# Side-chain swaps in a minibinder against a DUF1493 family protein

The binder covers a surface of helices and loops on a DUF1493 family protein from *Marixanthomonas spongiae*, where nonpolar side chains lie among acidic and basic ones. It is a 79-residue minibinder with three helices. All structures and effects on binding described here come from computation, not from measurement.

Target sequence: MNMKRDTIFKKIRELIIRERWEYDFVIKESTSLQDDLKIYGDDATDFLTKFCEEFNCKPKDFKFDDYFAPEPSWTDLFRKKKKYKSFTVLDLIKAAEKGTLT

Starting binder: QQQQQQQELALLAAAGLNPQQQQQELRRFARDRKRRRRIRRMARRKYRRIMRRRGLGKGAKMDYTLYFMLIMELMEENQ

In silico complex, binder last:
């Protein structure tokens, strides 16, 4: 564990609040982007691309639709419900440390 | 969207901005969101063109790595 991680975490929280809003709970490393922060669809695309730009991080074989629901549409009446893998703040920290979003 | 705008307003009020300043910043935030939507649209058009040139073997599954890279490229061009 190095000191850079705490700085990365602080910057990620600042980015979350700037791009979304201040939540009424404490954002932790275990906080899920979709389940807790309600970030999915186009919001997730915008957030993750901004994250990659600010943290100089490159997407690499990123399985976005494993983690995030698509932007809602009226065709959702026919869409099967799907369980998504959890993508957390810790996953963002790891991506920033590696320089790749996987 | 309505919830994000309400939170932006609350943040601006907490920062000590008067109502006129708050309205100016809300208009700037709205312009930024509109620009992001346009960037996504442009990236999707370029993405589809690239996929078409590669053929139909890709199917409906989206290459989010390529899509994200296109978005990031366009974001830099608009900086």
């Amino acid at each position: 564990m190095n000191m850079k991680r705490d700085t990365i975490f602080k910057k990620i929280r600042e980015l979350i609040i700037r791009e979304r809003w201040e939540y009424d709970f404490v954002i932790k490393e275990s906080t899920s982007l979709q389940d807790d922060l309600k970030i999915y669809g186009d919001d997730a695309t915008d957030f993750l691309t901004k994250f990659c730009e600010e943290f100089n991080c490159k997407p690499k074989d990123f399985k976005f639709d494993d983690y995030f629901a698509p932007e809602p549409s009226w065709t959702d009446l026919f869409r099967k419900k799907k369980k998504y893998k959890s993508f957390t703040v810790l996953d963002l920290i790891k991506a920033a440390e590696k320089g790749t979003l996987t | 969207q309505q919830q994000q705008q309400q939170q932006e307003l609350a943040l601006l009020a907490a920062a000590g901005l008067n109502p006129q300043q708050q309205q100016q910043e809300l208009r700037r935030f709205a312009r930024d969101r509109k620009r992001r939507r346009r960037i996504r649209r442009m990236a999707r058009r370029k993405y589809r063109r690239i996929m078409r040139r590669r053929g139909l073997g890709k199917g409906a599954k989206m290459d989010y790595t390529l899509y994200f890279m296109l978005i990031m490229e366009l974001m830099e061009e608009n900086q």

Each step applies swaps to the incumbent, the best design so far, and is compared with it.

## Step 1. Binder positions 7 and 61

With p.Gln7Ala/p.Lys61Arg, predicted binding is stronger, and the variant becomes the incumbent. In helix 1, Gln7 lay against target Trp21, whereas the smaller Ala7 meets Ile17. Loop residue 61, previously without a steady contact, now sits near the like-charged target Arg79. The pose shifts: binder Leu11 and Phe29 reach target Arg18, and binder Asp32 pairs with Lys50, while binder Arg40 leaves Asp42. This reseating may explain the gain, though neither swap is isolated.

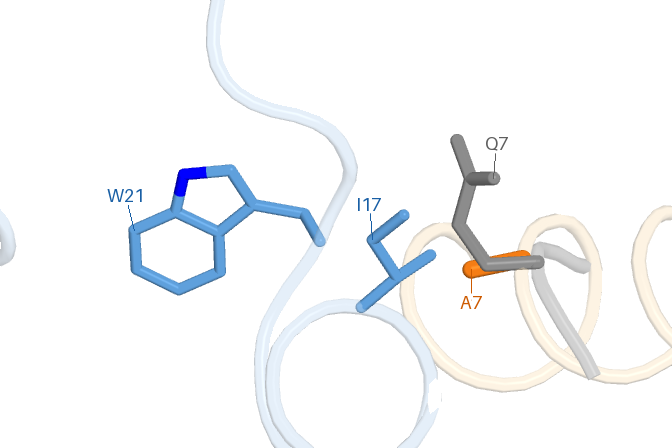
The p.Gln7Ala site by target Ile17 and Trp21, with the old binder overlaid on the new pose (old side chain gray, new orange, target residues blue). Only one of the repeated predictions is pictured each time, with dashes for its possible hydrogen bonds; the text follows the consensus of the predictions, so the two can differ.

## Step 2. Binder positions 11 and 29

The pair p.Leu11Tyr/p.Phe29Leu leaves predicted binding about the same, so the incumbent stays. Leu11 in helix 1 covered target Glu14, Ile17 and Arg18; tyrosine keeps only Arg18. In helix 2, Leu29 loses the phenylalanine's contact with Arg18, and binder Gln4 gives up its hydrogen bond to the target Glu19 backbone. This edge of the interface appears to tolerate some loss.

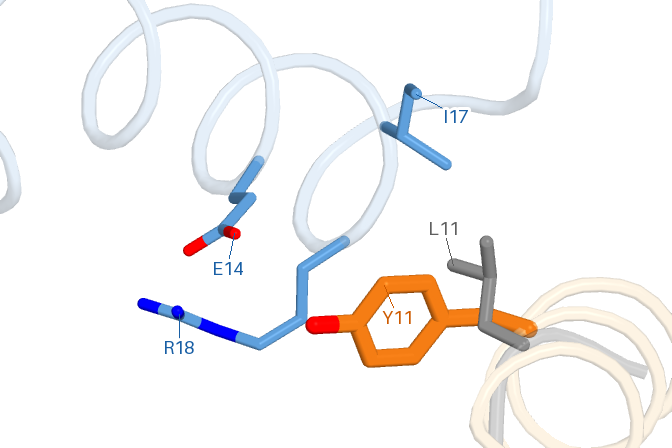
The p.Leu11Tyr site by target Glu14, Ile17 and Arg18, with the old binder overlaid on the new pose.

## Step 3. Binder positions 63 and 68

Predicted binding is far weaker after p.Asp63His/p.Phe68Lys, which yields no reliable pose and is discarded. Phe68 in helix 3 occupied a largely nonpolar pocket formed by target Thr45, Leu48, Pro59, Phe62, Phe64 and Leu101. Burying a lysine charge there is probably costly. Loop residue Asp63 had only a like-charge approach to target Asp65, making its replacement the less likely cause.

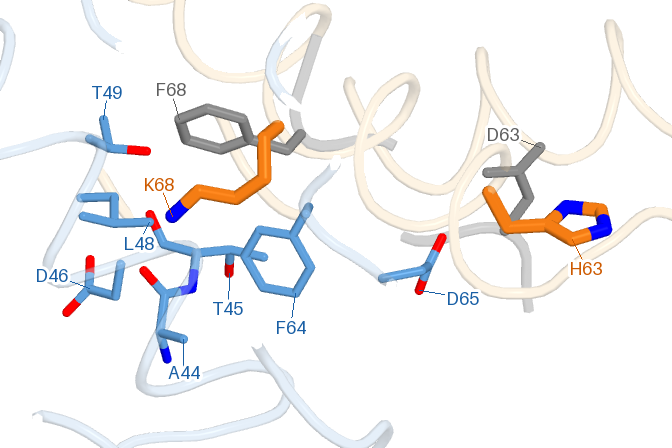
The p.Asp63His/p.Phe68Lys variant placed on the earlier pose, near target Thr45, Leu48, Phe64 and Asp65.

## Step 4. Binder positions 8 and 37

The swaps p.Glu8Gln/p.Arg37Met give stronger predicted binding, and both are carried forward in a new incumbent. Glu8 in helix 1 rested on target Arg18; glutamine keeps that contact and adds a hydrogen bond to its backbone, plausibly because an amide can donate where a carboxylate cannot. In helix 2, Met37 grazes target Asp46, where arginine had no steady partner. Binder Arg40 also regains contact with target Asp42, and binder Ile71 meets Thr45. Either swap could contribute.

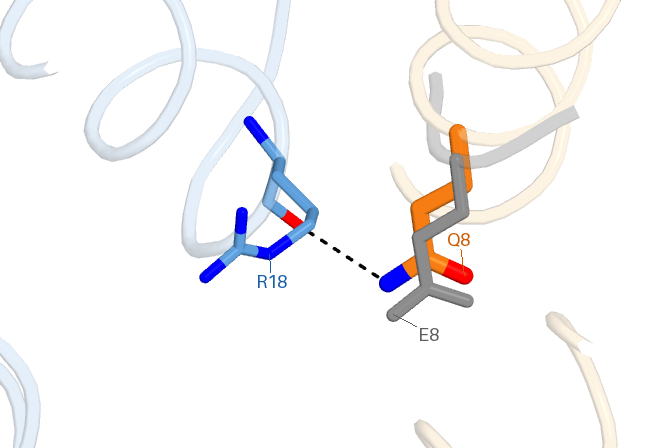
The p.Glu8Gln site beside target Arg18.

## Step 5. Binder positions 29 and 68

For p.Phe29Leu/p.Phe68Trp, predicted binding is essentially unchanged, and the incumbent is retained. Leu29 this time preserves the contact with target Arg18. Trp68 keeps the phenylalanine's pocket partners, reaches target Cys52, and hydrogen-bonds to Thr49 and the Thr45 backbone. The pocket seems to accept a larger aromatic ring, although the added contacts bring no evident net gain.

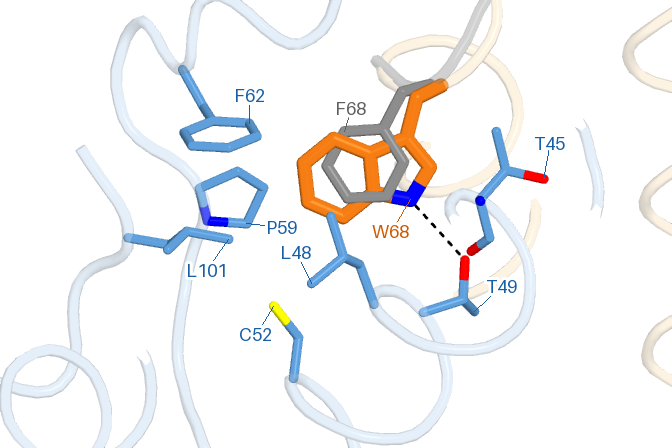
The p.Phe68Trp site among target Thr45, Leu48, Thr49, Cys52, Pro59, Phe62 and Leu101.

## Step 6. Binder positions 35 and 61

Weaker predicted binding follows p.Arg35Asn/p.Arg61Lys, and the pair is dropped. Arg35 in helix 2 formed a salt bridge with target Glu53, despite lying near Lys50; the short, neutral asparagine has no steady partner. Lys61 rests against target Arg79 and approaches the like-charged Lys82. Either the lost bridge or this crowding of positive charges could be responsible.

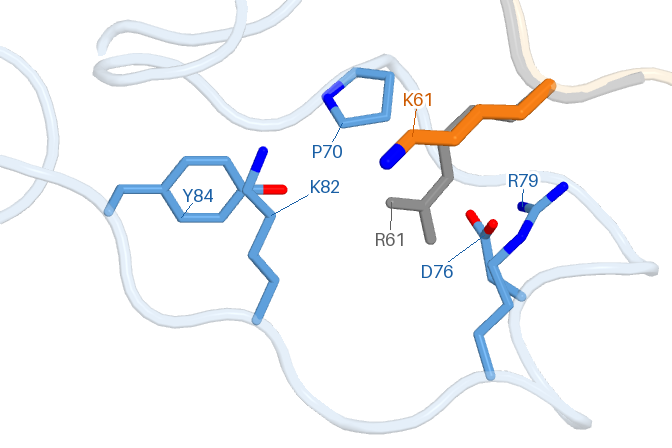
The p.Arg61Lys site near target Asp76, Arg79, Lys82 and Tyr84.

## Step 7. Binder positions 29 and 61

Under p.Phe29Tyr/p.Arg61Lys, predicted binding holds roughly level, and the incumbent stands. Tyr29 lies against target Arg18 as phenylalanine did, and Lys61 only brushes target Arg79. Lysine thus appears tolerable at position 61, which points toward the loss of Arg35 as the main cost in step 6.

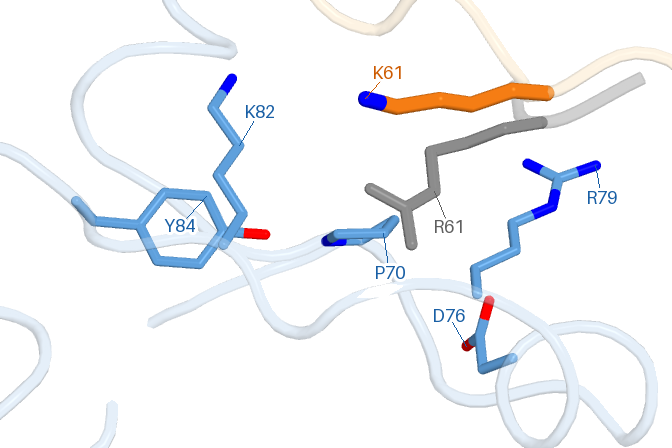
The p.Arg61Lys site with target Pro70, Asp76, Arg79, Lys82 and Tyr84.

## Step 8. Binder positions 8 and 68

The combination p.Gln8Asp/p.Phe68Glu makes predicted binding much weaker and is rejected, with no dependable placement of the binder. Aspartate lacks the amide that Gln8 offered the target Arg18 backbone. Glutamate would put a charge in the nonpolar pocket that Phe68 filled. Together with step 3, this suggests that the pocket disfavors either sign of charge, though both variants carry a second swap.

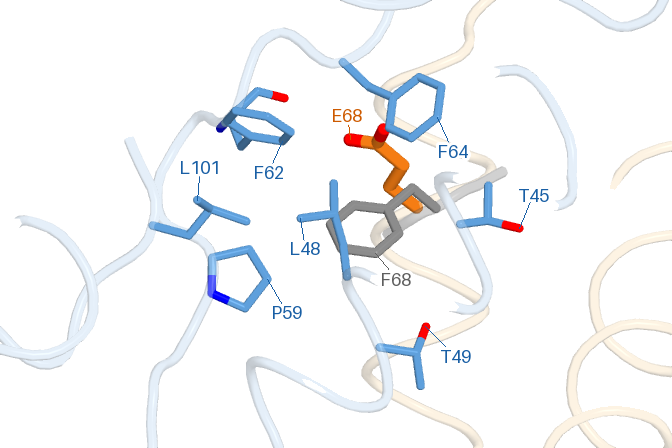
The p.Phe68Glu swap placed on the earlier pose, among target Leu48, Pro59, Phe62, Phe64 and Leu101.

## Step 9. Binder positions 8 and 76

With p.Gln8His/p.Glu76Lys, predicted binding is weaker, so neither swap is kept. His8 loses the glutamine's hydrogen bond and packing at target Arg18 and only skims Arg20. Glu76 in helix 3 lightly touched target Lys58; lysine has no steady contact and may be repelled. The pose shifts, and new salt bridges from binder Arg61 to target Asp65 and Asp66 apparently fail to offset the departure of binder Leu11 and Phe29 from Arg18.

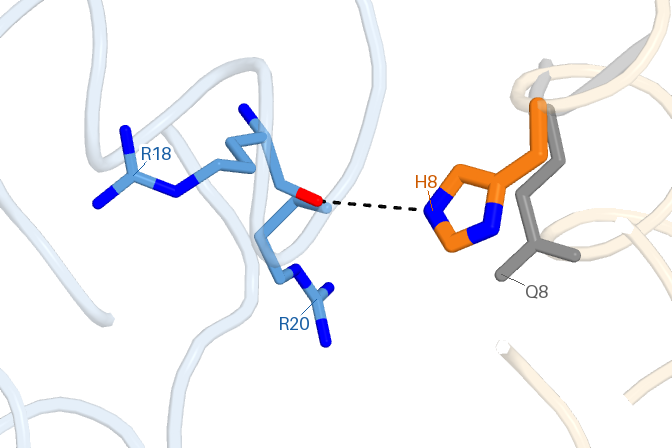
The p.Gln8His site by target Arg18 and Arg20, with the old binder overlaid on the new pose.

## Step 10. Binder positions 11 and 61

Predicted binding becomes much weaker with p.Leu11Glu/p.Arg61Gln, and the incumbent remains. Glu11 abandons the leucine's patch on target Glu14, Ile17 and Arg18 for Trp21, while Gln61 finds no steady partner. The binder moves, and its Gln8 loses hold of Arg18. A carboxylate probably suits neither the nonpolar Ile17 nor the acidic Glu14, although position 61 may share the cost.

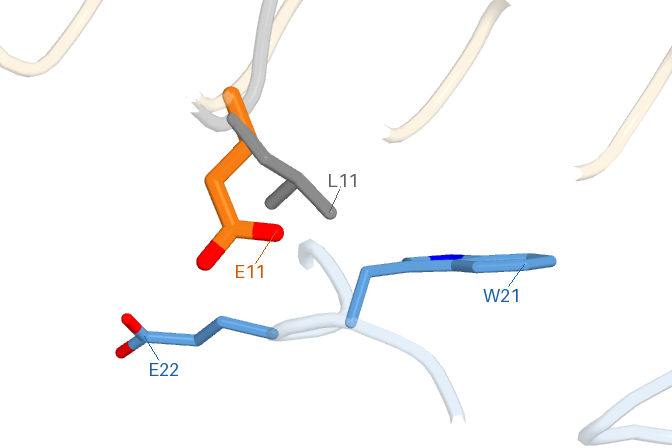
The p.Leu11Glu site by target Trp21 and Glu22, with the old binder overlaid on the new pose.

## Step 11. Binder positions 36 and 40

After p.Arg36Asn/p.Arg40Tyr, predicted binding is far weaker and the pose is too uncertain to interpret; the variant is set aside. In helix 2, Arg36 formed salt bridges with target Glu19 and Asp46, and Arg40 lay against Asp42. Removing both positive charges likely leaves this acidic stretch without a complement, but their separate contributions are unresolved.

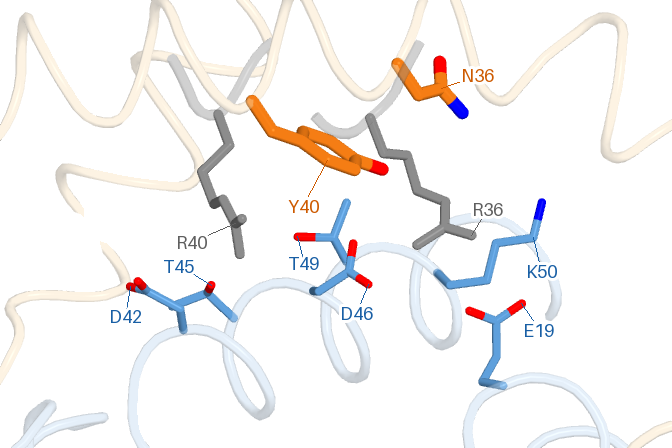
The p.Arg36Asn/p.Arg40Tyr variant placed on the earlier pose, near target Glu19, Asp42, Asp46 and Lys50.

## Step 12. Binder positions 61 and 72

The variant p.Arg61Lys/p.Met72Leu shows much weaker predicted binding and is not adopted. Leu72 in helix 3 touches target Thr49, Cys52 and Pro59, just as methionine did, while Lys61 has no steady contact. These contacts do not explain so large a loss. Because Lys61 was tolerated in step 7, suspicion falls on the branched leucine, which may fit less well than flexible methionine.

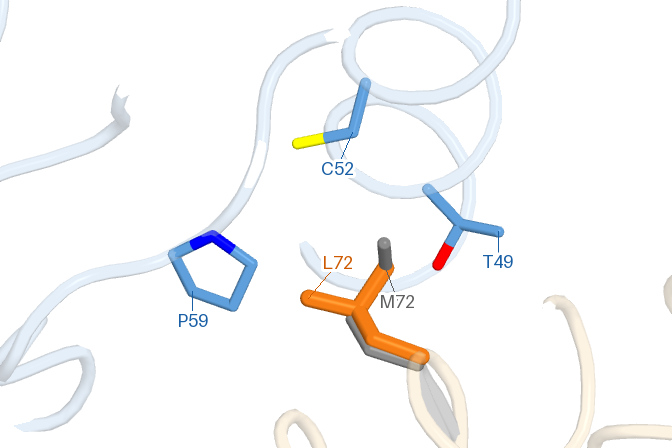
The p.Met72Leu site against target Thr49, Cys52 and Pro59.

## Step 13. Binder positions 4 and 76

For p.Gln4Asn/p.Glu76Lys, predicted binding is weaker, leaving the incumbent in place. The shorter Asn4 in helix 1 loses the hydrogen bond to the target Glu19 backbone and just grazes Trp21. Lys76 again loses touch with target Lys58, and a shifted pose separates binder Gln8 from Arg18. The resemblance to step 9 implicates the shared charge reversal without isolating it.

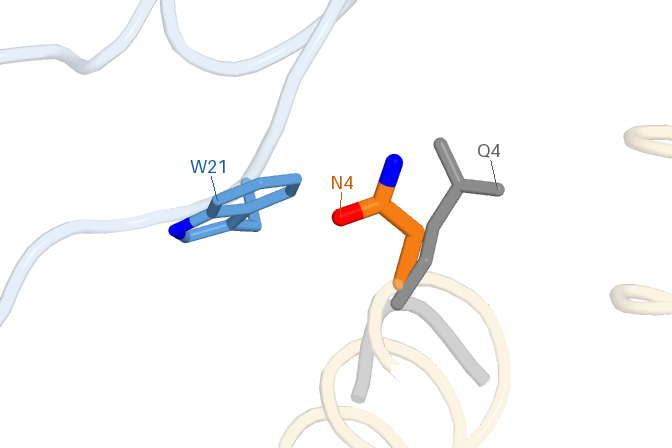
The p.Gln4Asn site by target Trp21, with the old binder overlaid on the new pose.

## Step 14. Binder positions 11 and 59

Introducing p.Leu11Phe/p.Gly59Val gives weaker predicted binding, and the pair is discarded. Phe11 retains target Ile17 and Arg18 but loses Glu14. In the binder loop, Gly59 made a backbone hydrogen bond to target Arg79 that valine does not. Since an aromatic residue at position 11 was tolerated in step 2, reduced loop flexibility is the likelier explanation.

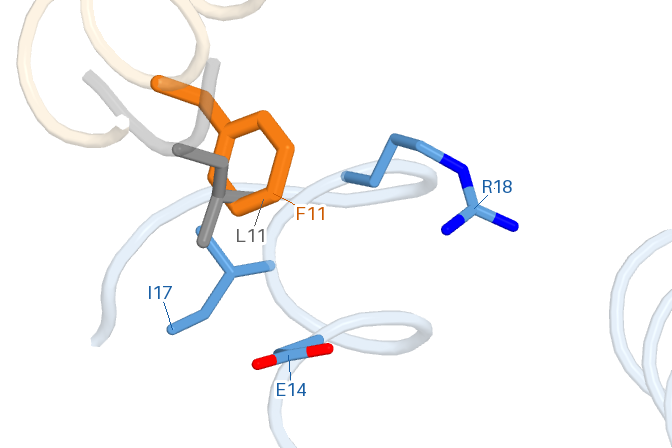
The p.Leu11Phe site against target Glu14, Ile17 and Arg18.

## Step 15. Binder positions 35 and 68

Far weaker predicted binding results from p.Arg35Lys/p.Phe68Leu, so the incumbent is kept. Lys35 does not reproduce the arginine's salt bridge to target Glu53. Leu68 touches only target Thr49 and Pro59, losing Thr45, Leu48, Phe62, Phe64 and Leu101. The pose also shifts, pulling binder Gln8 off target Arg18. Leucine probably underfills the pocket, with the lost bridge perhaps adding to the cost.

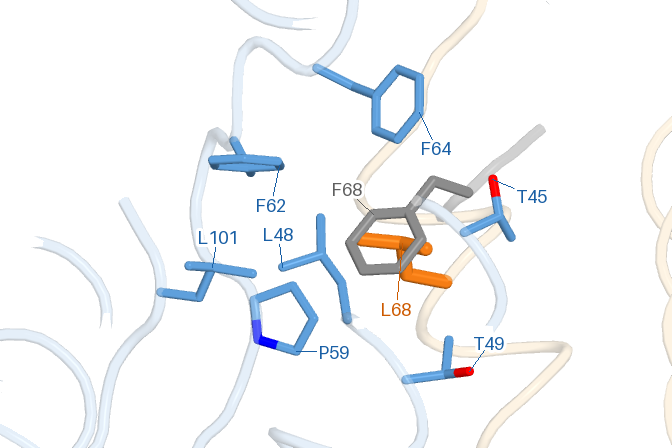
The p.Phe68Leu site among target Leu48, Thr49, Pro59, Phe62, Phe64 and Leu101.

## Step 16. Binder positions 62 and 64

With p.Met62Leu/p.Tyr64Asp, predicted binding is much weaker, no trustworthy pose emerges, and the swaps are dropped. Tyr64 in helix 3 lay against target Gly41, Thr45, Phe64 and Pro70, hydrogen-bonding to Asp42 and, through its backbone, to Asp65. Aspartate removes the ring and brings negative charge toward these acids. That is the probable cause, as loop residue Met62 made only a glancing contact with target Asp65.

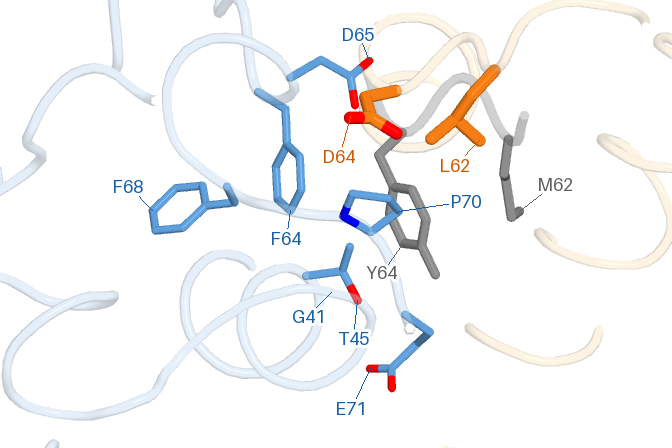
The p.Met62Leu/p.Tyr64Asp variant placed on the earlier pose, near target Gly41, Thr45, Phe64, Asp65 and Pro70.

## The resulting design

The best design is the incumbent from step 4, carrying p.Gln7Ala/p.Glu8Gln/p.Arg37Met/p.Lys61Arg. Its predicted binding is far stronger than that of the starting binder, and its interface is modelled with confidence.

Final binder: QQQQQQAQLALLAAAGLNPQQQQQELRRFARDRKRRMRIRRMARRKYRRIMRRRGLGKGARMDYTLYFMLIMELMEENQ

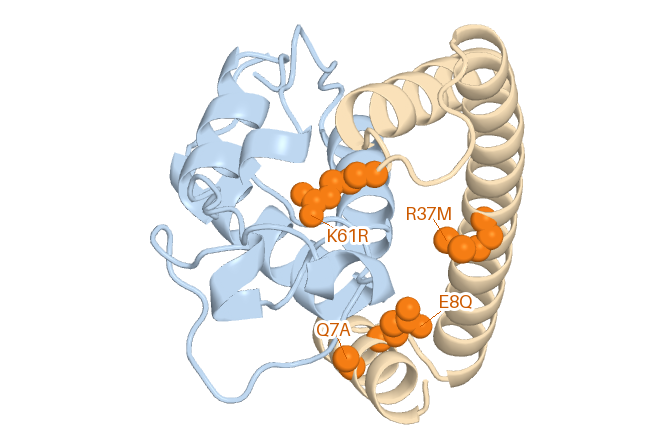
The final complex, with the target pale blue, the binder pale orange and side chains that differ from the start as orange spheres.

## What the predictions favor on this target

The predictions favor a nonpolar core on binder helix 3. Position 68 suits phenylalanine or tryptophan, filling the pocket around target Leu48, Phe62, Phe64 and Leu101. Tyrosine at 64 combines packing with a hydrogen bond to target Asp42, and methionine at 72 fits against Thr49, Cys52 and Pro59.

On helix 2, they favor arginines at 35, 36 and 40, facing target Glu53, Glu19, Asp46 and Asp42. On helix 1, alanine at 7, glutamine at 8 and an uncharged, bulky residue such as leucine at 11 suit the target surface from Ile17 to Trp21. Binder position 29 accepts phenylalanine, tyrosine or leucine, and 61 appears to accept arginine or lysine.

The binder changes to avoid are charge at 68, acids at 11 or 64, leucine at 68 or 72, removal of those helix 2 arginines, lysine at 76 and valine in place of Gly59. Because every swap was made as part of a pair, these preferences remain inferences.